# Changing a nanobody against an HPt domain-containing protein

The target was an HPt domain-containing protein from Aliidiomarina.

Target sequence: MQGKDAQLDTELLQQYVEILGKEGIAASFITFESMCPQYLQELHGLMGLENETAIRQCAHKMKGSCRSLGFIRLGQSMEVIEKEQWTMAQLEARVSAWGPMMHEDIAAAKAWLANQT

Starting nanobody, numbered sequentially along the chain: QVQLQESGGGLVQAGGSLRLSCAASGRFSEIALMGWFRKAPGKEREFVAAILVFLDLTYYADSVKGRFAFSRDNAKNTVYLQMNSLKPEDTAVYYCVALVQFDDPSGRPKIHYYWGQGTQVTVSS

The predicted pose of the binder on its target:
């Protein structure tokens, strides 16, 4: 859990707690969680079309959403799709792994928040 | 550097309306949050409203819900605060805030807050 493989940017989240309060951040995690299936469905559709430019644009949007809430490794995974070279098989494997990882990291974020004063 | 320019403050009667605007300019990679705080004499700075830009998710302090409305113009990197049904207790200097994230070689984006100079809102009874 070092550097760009870490789950959470807790420095960012602490700043958000100071600005928005715990309830505001909790609502943000719920909203992000509800948006993720839509993002994945859009991405899978673009993969079926093999539209590489649109895939990278979708990944860019997903990356921004992840980073804005401190989801480091979720964002890093989307940055790979956005900026690096990959085969369709590598892309499919990465997208398939992202869903379970997203659930794990949202759970970690909610647990972290519950321990804040 | 990011610069924030507020406008739209002024003097208004209780029950009246004002619209604040805040335009962001300068060098930055990505704005993650924009919002408003206010400071009244003798009180600590108070959160008013903010948007998480990538989620299009807006938050309001309880004291302003239903009276204030947040909106944005993405093409201009500008946010607005429509303030309706103003009360004397809304009197304060209103500050725009932006949280900007920058890419960093460590793989964790660096986060900086930028604050505007403030605009005075005065609500007379």
């Amino acid at each position: 859990m070092q550097g760009k493989d870490a789950q959470l940017d807790t420095e960012l989240l602490q700043q958000y707690v100071e600005i928005l309060g715990k309830e505001g951040i909790a609502a943000s995690f719920i909203t992000f969680e509800s948006m993720c299936p839509q993002y994945l469905q859009e991405l899978h559709g673009l993969m079926g079309l093999e539209n590489e430019t649109a895939i990278r644009q979708c990944a860019h949007k997903m990356k921004g959403s992840c980073r804005s809430l401190g989801f480091i490794r979720l964002g890093q995974s989307m940055e790979v799709i956005e900026k690096e070279q990959w085969t369709m098989a590598q892309l499919e494997a990465r997208v398939s792994a992202w869903g379970p990882m997203m659930h794990e990291d949202i759970a970690a974020a909610k647990a972290w928040l519950a321990n804040q004063t | 550097q990011v610069q924030l320019q507020e406008s739209g403050g002024g003097l208004v009667q209780a029950g009246g309306s004002l619209r604040l605007s805040c335009a962001a300019s300068g060098r930055f990679s990505e704005i993650a949050l924009m919002g408003w705080f206010r400071k009244a004499p003798g009180k600590e700075r108070e959160f008013v409203a903010a948007i998480l830009v990538f989620l299009d998710l807006t938050y309001y302090a309880d004291s302003v819900k239903g009276r204030f409305a947040f909106s944005r113009d993405n093409a201009k990197n500008t946010v607005y605060l429509q303030m309706n049904s103003l009360k004397p207790e809304d009197t304060a200097v209103y500050y725009c805030v932006a949280l900007v994230q920058f890419d960093d070689p460590s793989g964790r984006p660096k986060i900086h807050y930028y604050w505007g100079q403030g605009t005075q809102v005065t609500v007379s009874s």

All structures and binding outcomes described here were computed rather than measured.

## Design 1: I111S

Introducing I111S in CDR3 gave much tighter predicted binding. Ile111 had packed against the target's Leu12, whereas the serine made no lasting contact. Nearby, the binder's Gln101 gained a hydrogen bond to the backbone of target Arg67, and Pro109 settled against that arginine. Binder Leu55 also reached target Phe32, though Leu99 lost Leu12. Removing a bulky, branched side chain may have let the loop seat better. This design became the parent.

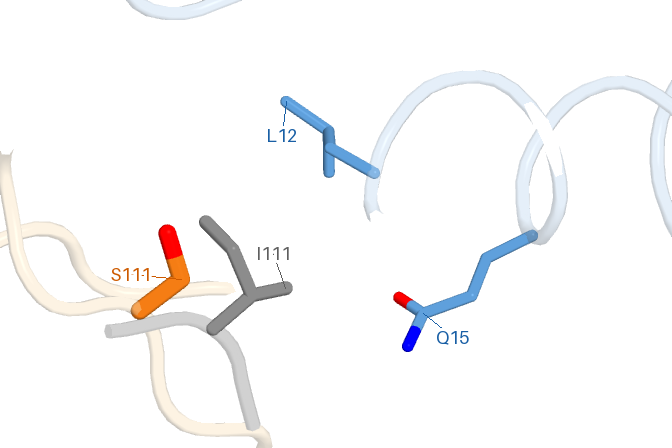
I111S beside target Leu12 and Gln15, with the old side chain gray, the new one orange and target residues blue. These views use one predicted model apiece and draw its polar contacts as dashes; the text goes by what most predictions agree on, which may be fewer bonds.

## Design 2: Y59P

The Y59P variant was predicted to perform worse than the parent. Tyr59, in CDR2, had lain against the target's Leu20 and Gly24, hydrogen bonding to the Gly24 backbone and to Ser28. Proline only grazed Leu20, and framework Phe47 lost its contact with target Ile19. Proline also restricts the backbone and lacks an amide hydrogen, which may have disturbed this part of the nanobody.

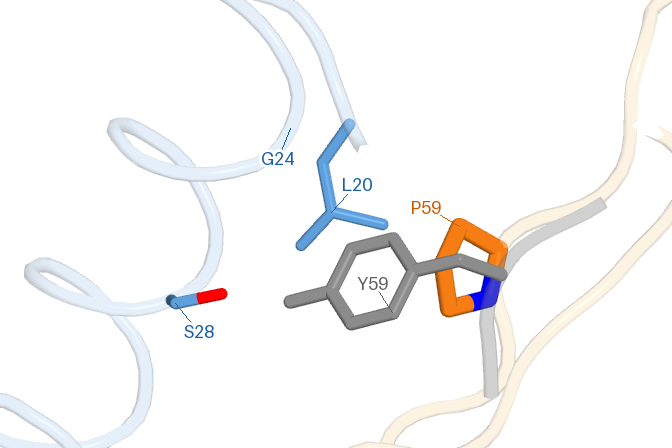
Y59P with target Leu20, Gly24 and Ser28.

## Design 3: L52R

The computed verdict on L52R was sharply reduced binding. Leu52, in CDR2, had packed against the target's Tyr16. Arginine kept that contact, reached Leu69 and hydrogen bonded to Tyr16 and Ser68, but the binder's Leu55 and Leu57 lost their packing on target Leu69 and Ser28, respectively. The new bonds probably could not repay the cost of burying a charge and displacing those neighbors.

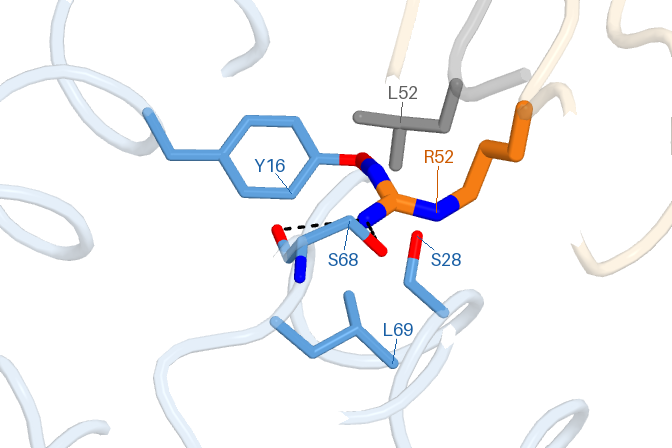
L52R among target Tyr16, Ser28, Ser68 and Leu69.

## Design 4: Y59S

Y59S amounted to a neutral change for predicted binding, and the parent was kept. Like proline, serine gave up the tyrosine's packing and hydrogen bonds and only brushed the target's Leu20. Those interactions therefore seemed dispensable, and the proline penalty more likely came from its effect on the backbone.

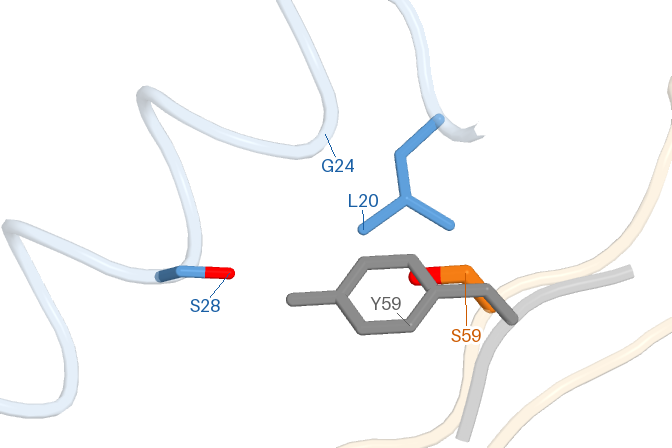
Y59S near target Leu20, Gly24 and Ser28.

## Design 5: L33I and Y59A

Predicted binding after L33I and Y59A deteriorated greatly. In CDR1, Ile33 packed against the target's Tyr16, which leucine had only skimmed, while Ala59 lost the tyrosine's contacts. Binder Leu52 came away from Tyr16, and Arg108 from target Ile72. Since serine was tolerated at 59, one might suspect the branched isoleucine of crowding Leu52, but neither change was tested alone.

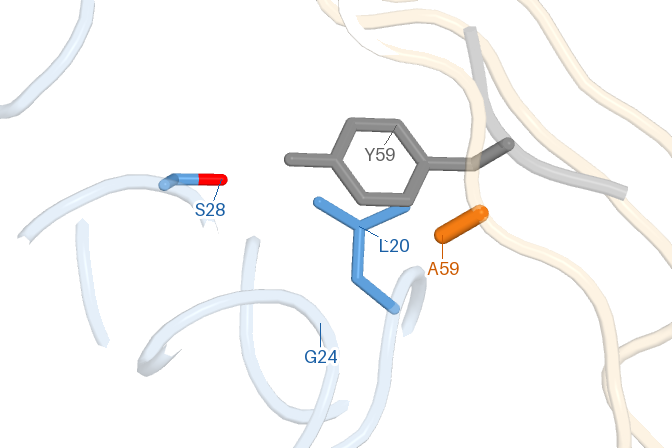
Y59A with target Leu20, Gly24 and Ser28.

## Design 6: L57G and S106L

With L57G and S106L introduced, the model showed much looser binding. Leu57, in CDR2, had rested on the target's Ser28 and Thr31, and glycine left that helical surface uncovered. Position 106, in CDR3, had no stable target contact as either serine or leucine. Lost packing and a more flexible CDR2 offered a plausible explanation, although the new leucine could have contributed.

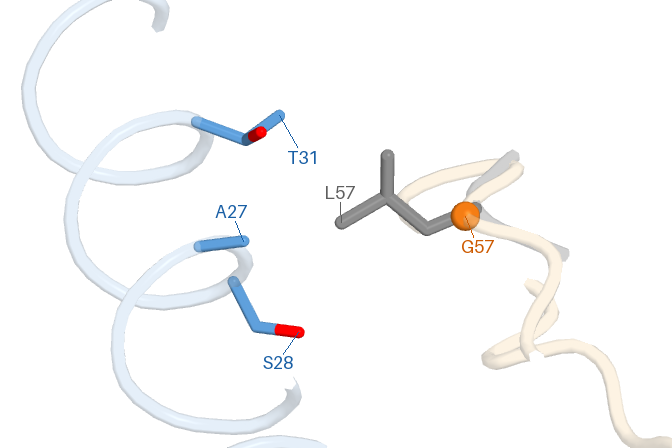
L57G opposite target Ala27, Ser28 and Thr31.

## Design 7: G107V

Against the target, the G107V variant was predicted to do far worse than the parent. Gly107, in CDR3, had lightly touched the target's Arg67, Ile72 and Gln76, and valine packed against Gln76. That added contact did not explain the loss. Glycine allows close approaches and backbone angles that valine resists, and the loop may have needed that freedom.

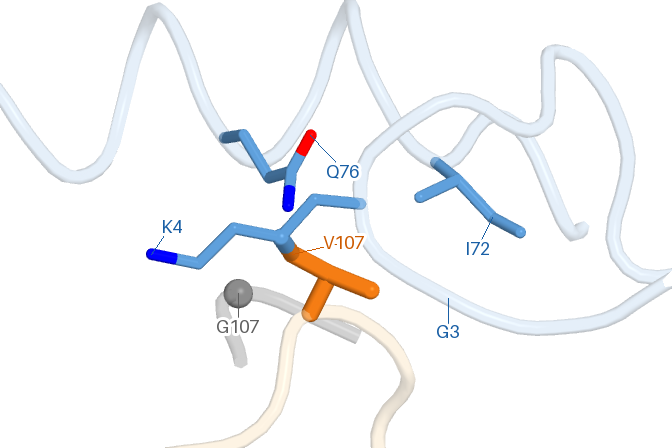
G107V with target Gly3, Lys4, Ile72 and Gln76.

## Design 8: L55I

For L55I, the predicted verdict was improved binding. Leu55, in CDR2, had occupied a largely hydrophobic patch formed by the target's Thr31, Phe32, Met35 and Leu69. Isoleucine exchanged the Phe32 contact for Ser28 and kept the rest. Binder Leu57 gained target Ala27, while Tyr59 lost its hydrogen bond to Ser28. Branching closer to the backbone apparently fitted this surface better. The new parent carried I111S and L55I.

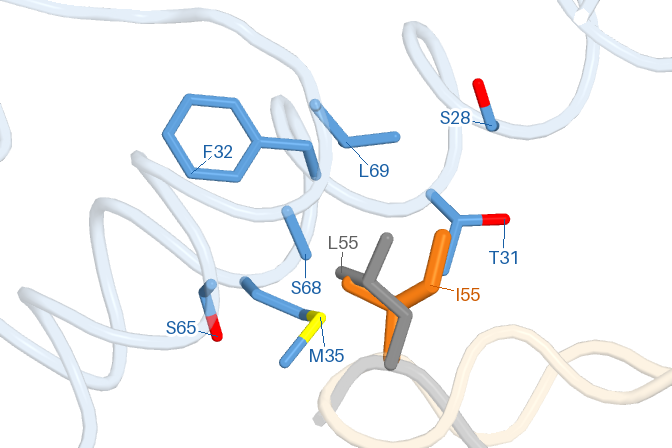
L55I amid target Ser28, Thr31, Phe32, Met35, Ser65, Ser68 and Leu69.

## Design 9: F54L and D103N

F54L with D103N was a neutral pairing for modelled binding, and was not carried forward. In CDR2, Phe54 had packed on the target's Gly64 and Ser65. Leucine packed on Gly64 and Ser68, with a backbone hydrogen bond to Ser65. In CDR3, Asn103 lost the aspartate's salt bridges to target Lys63, Arg67 and Lys83, but also escaped repulsion from Glu79. Gains and losses may have cancelled, either between the changes or within each.

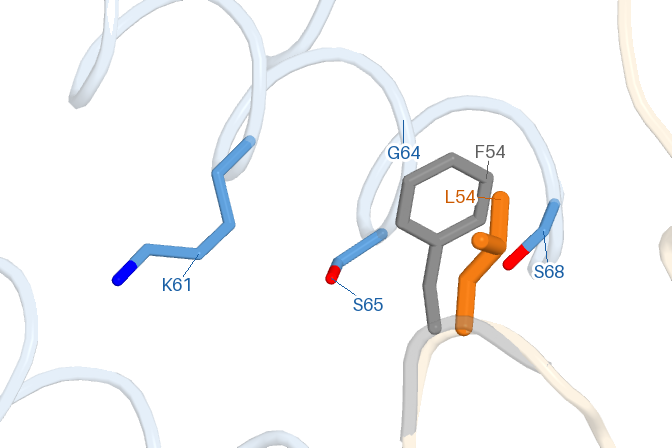
F54L beside target Lys61, Gly64, Ser65 and Ser68.

## Design 10: E30L

Predicted binding remained comparable after E30L, so the parent stood. Glu30, in CDR1, had just reached the target's His60, and leucine made only glancing contact with Gly64, Arg67 and Ser68. Binder Leu33 and Leu99 gained packing on target Tyr16 and Leu12, respectively, while Asp103 lost its salt bridges to Lys63 and Lys83. Neither side chain at 30 seemed to contribute much directly.

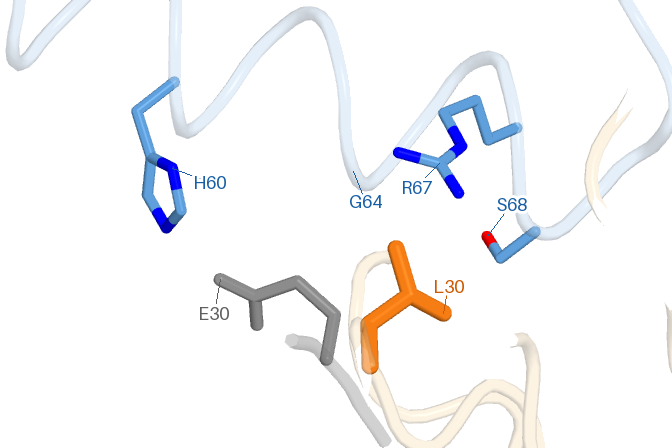
E30L near target His60, Gly64, Arg67 and Ser68.

## Design 11: Y59R and G107A

Introducing Y59R and G107A loosened predicted binding. Arg59 still packed on the target's Gly24, but lost the tyrosine's hydrogen bond there and its contact with Leu20. Ala107 pressed against target Gln76, as valine had, and binder Gln101 lost its packing on Arg67 and its bond to the Ser68 backbone. This fitted a preference for glycine at 107, though the arginine's share could not be separated.

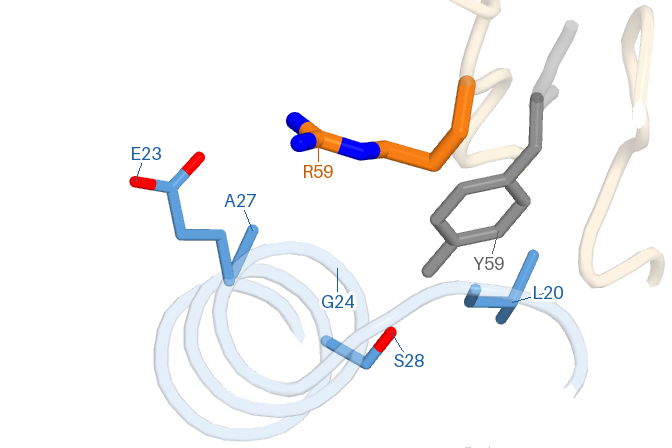
Y59R with target Leu20, Glu23, Gly24, Ala27 and Ser28.

## Design 12: L57G and S106G

The variant carrying L57G and S106G fell short of the parent in predicted binding. Gly57 gave up the leucine's packing on the target's Ala27 and Ser28, and neighboring Ile55 lost target Thr31. Gly106 dropped only a faint contact with target Gln76. Both designs with glycine at 57 had now fared poorly, which pointed toward the missing leucine, although each also changed position 106.

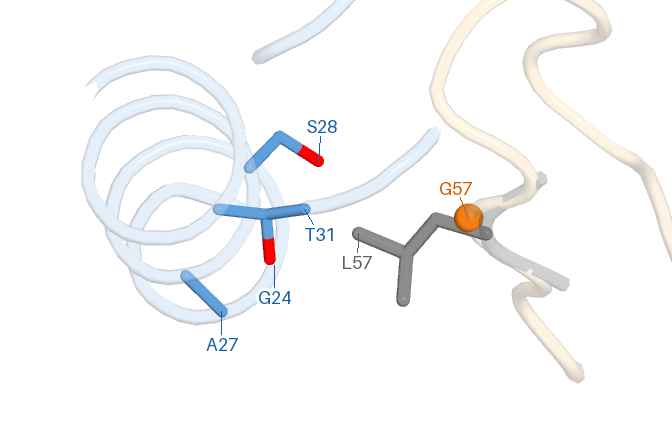
L57G facing target Gly24, Ala27, Ser28 and Thr31.

## Design 13: Q101A

The verdict on Q101A was a large drop in predicted binding. Gln101, in CDR3, had packed against the target's Arg67 and hydrogen bonded to the backbone of Arg67 and Ser68. Alanine did none of this, and binder Asp103 lost its salt bridge to target Lys63. The glutamine's reach and its amide, well suited to exposed backbone groups, probably anchored the loop.

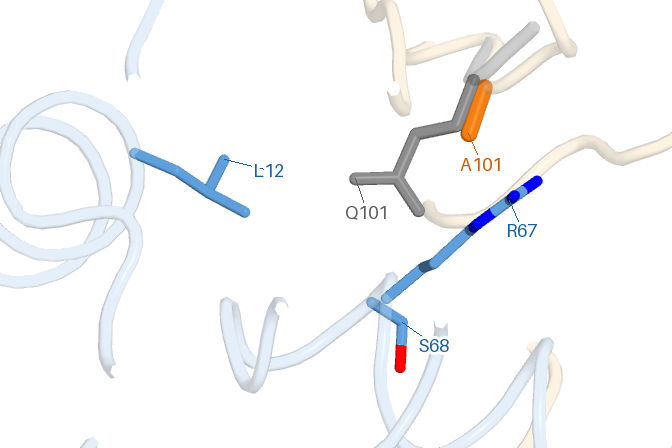
Q101A with target Leu12, Arg67 and Ser68.

## Design 14: I55E

I55E was a downgrade to expected binding. Glutamate retained packing on the target's Thr31 and Leu69 but lost the isoleucine's contacts with Ser28 and Met35. Binder Leu33 and Tyr113 gained packing elsewhere without making up the difference. A carboxylate is costly to strip of water, and this mostly nonpolar patch seemed to offer it no partner.

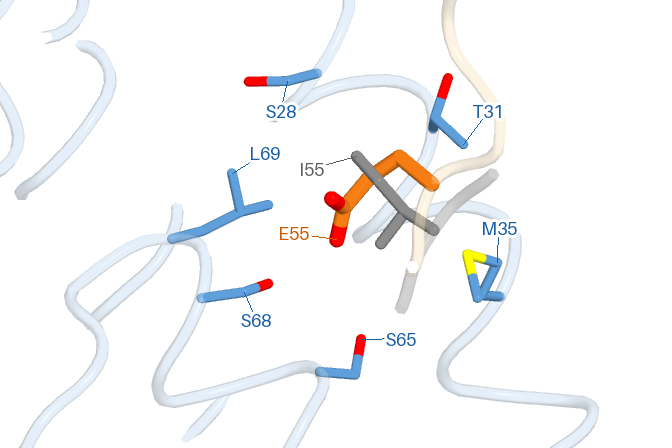
I55E among target Ser28, Thr31, Met35, Ser65, Ser68 and Leu69.

## Design 15: E30S and F54P

Predicted binding improved after E30S and F54P. Pro54 kept the phenylalanine's packing on the target's Gly64 and Ser65 and added Ser68. Ser30 only grazed target Gly64, where glutamate had grazed His60, but adjacent Ser29 gained hydrogen bonds to target His60 and Lys63. Binder Gln101 lost its bond to the Ser68 backbone. Smaller side chains may have let both loops approach this helix more closely, though the credit could not be divided. Both changes joined the parent.

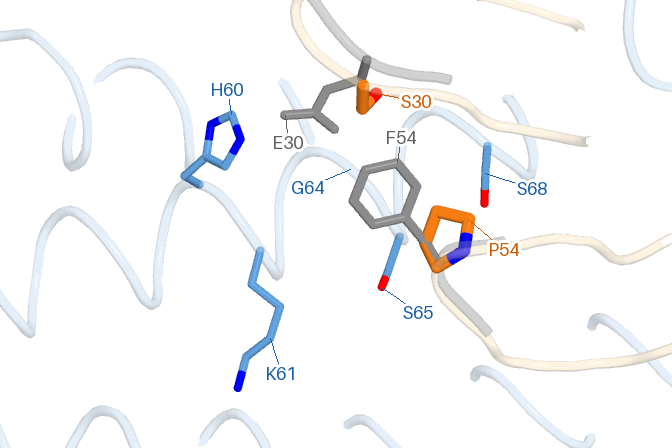
F54P and E30S beside target His60, Lys61, Gly64, Ser65 and Ser68.

## Design 16: L52R and P109Q

When L52R and P109Q were introduced, computed binding became far looser. Arg52 again added polar contacts to the leucine's packing on Tyr16, this time hydrogen bonding to the target's Ser28 and Ser68. In CDR3, Gln109 lost the proline's packing on target Arg67 and scarcely reached Asp9. The whole nanobody shifted, and its Ser29 lost the bonds to His60 and Lys63. The result echoed the earlier penalty for arginine at 52, but both changes could have contributed.

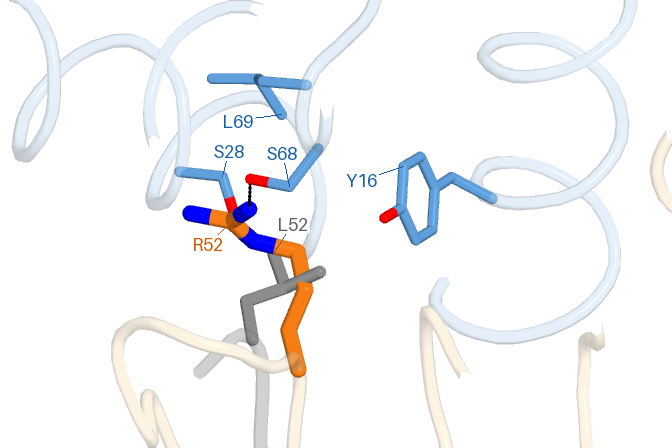
L52R with target Tyr16, Ser28, Ser68 and Leu69.

## Design 17: P109Q

On its own, P109Q was predicted to perform worse than the parent. Glutamine packed on the target's Arg67, as proline had, and added a hydrogen bond to its backbone. Yet binder Ser29 again lost its bonds to target His60 and Lys63. Proline's rigidity may have helped hold the binding geometry. The drop was smaller than with L52R included, suggesting that the arginine had added its own cost.

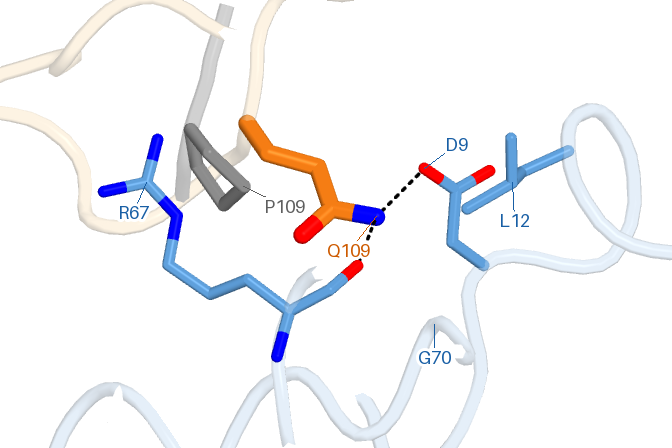
P109Q near target Asp9, Leu12, Arg67 and Gly70.

## The final design

The best overall was design 15, carrying E30S, F54P, L55I and I111S. Its predicted binding was far better than that of the starting nanobody, and its interface was modelled with confidence.

Final sequence: QVQLQESGGGLVQAGGSLRLSCAASGRFSSIALMGWFRKAPGKEREFVAAILVPIDLTYYADSVKGRFAFSRDNAKNTVYLQMNSLKPEDTAVYYCVALVQFDDPSGRPKSHYYWGQGTQVTVSS

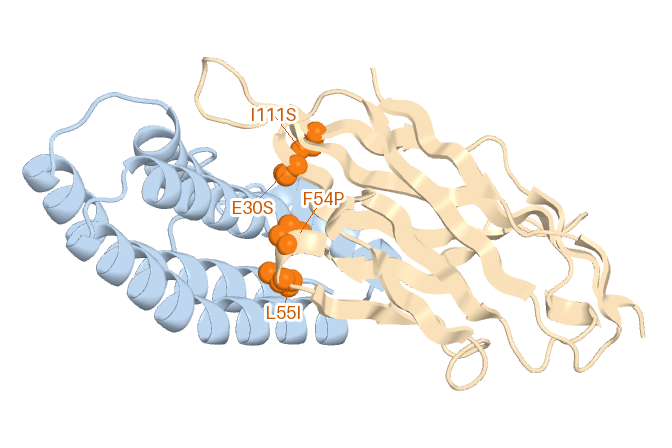
The final complex, with the target pale blue, the binder pale orange and side chains that differ from the start as orange spheres.

## What this target wants from a binder

In CDR2, the predictions favored nonpolar side chains: leucine at 52 against the target's Tyr16, isoleucine at 55 against Thr31, Met35 and Leu69, and probably leucine at 57 over Ala27 and Ser28. Compact Pro54 on the target's Gly64, Ser65 and Ser68 was favored together with serine at 30. Framework Phe37 and Phe47 covered target Ile19, but were never varied.

In CDR3, the predictions favored Gln101 bonding to the backbone of target Arg67, Pro109 packing on that arginine, glycine at 107 and a small serine at 111. Binder Asp103 and Arg108 formed salt bridges, with the target's basic patch and Asp9 respectively, although their individual value was not established. Binder Tyr59 looked well engaged, yet serine served about as well.

The predictions argued against arginine at 52, glutamate at 55, proline at 59, alanine at 101, valine at 107 and glutamine at 109. Several of these added contacts and still lost ground, so an extra bond seemed to matter less than keeping the loops well seated on the target's helices.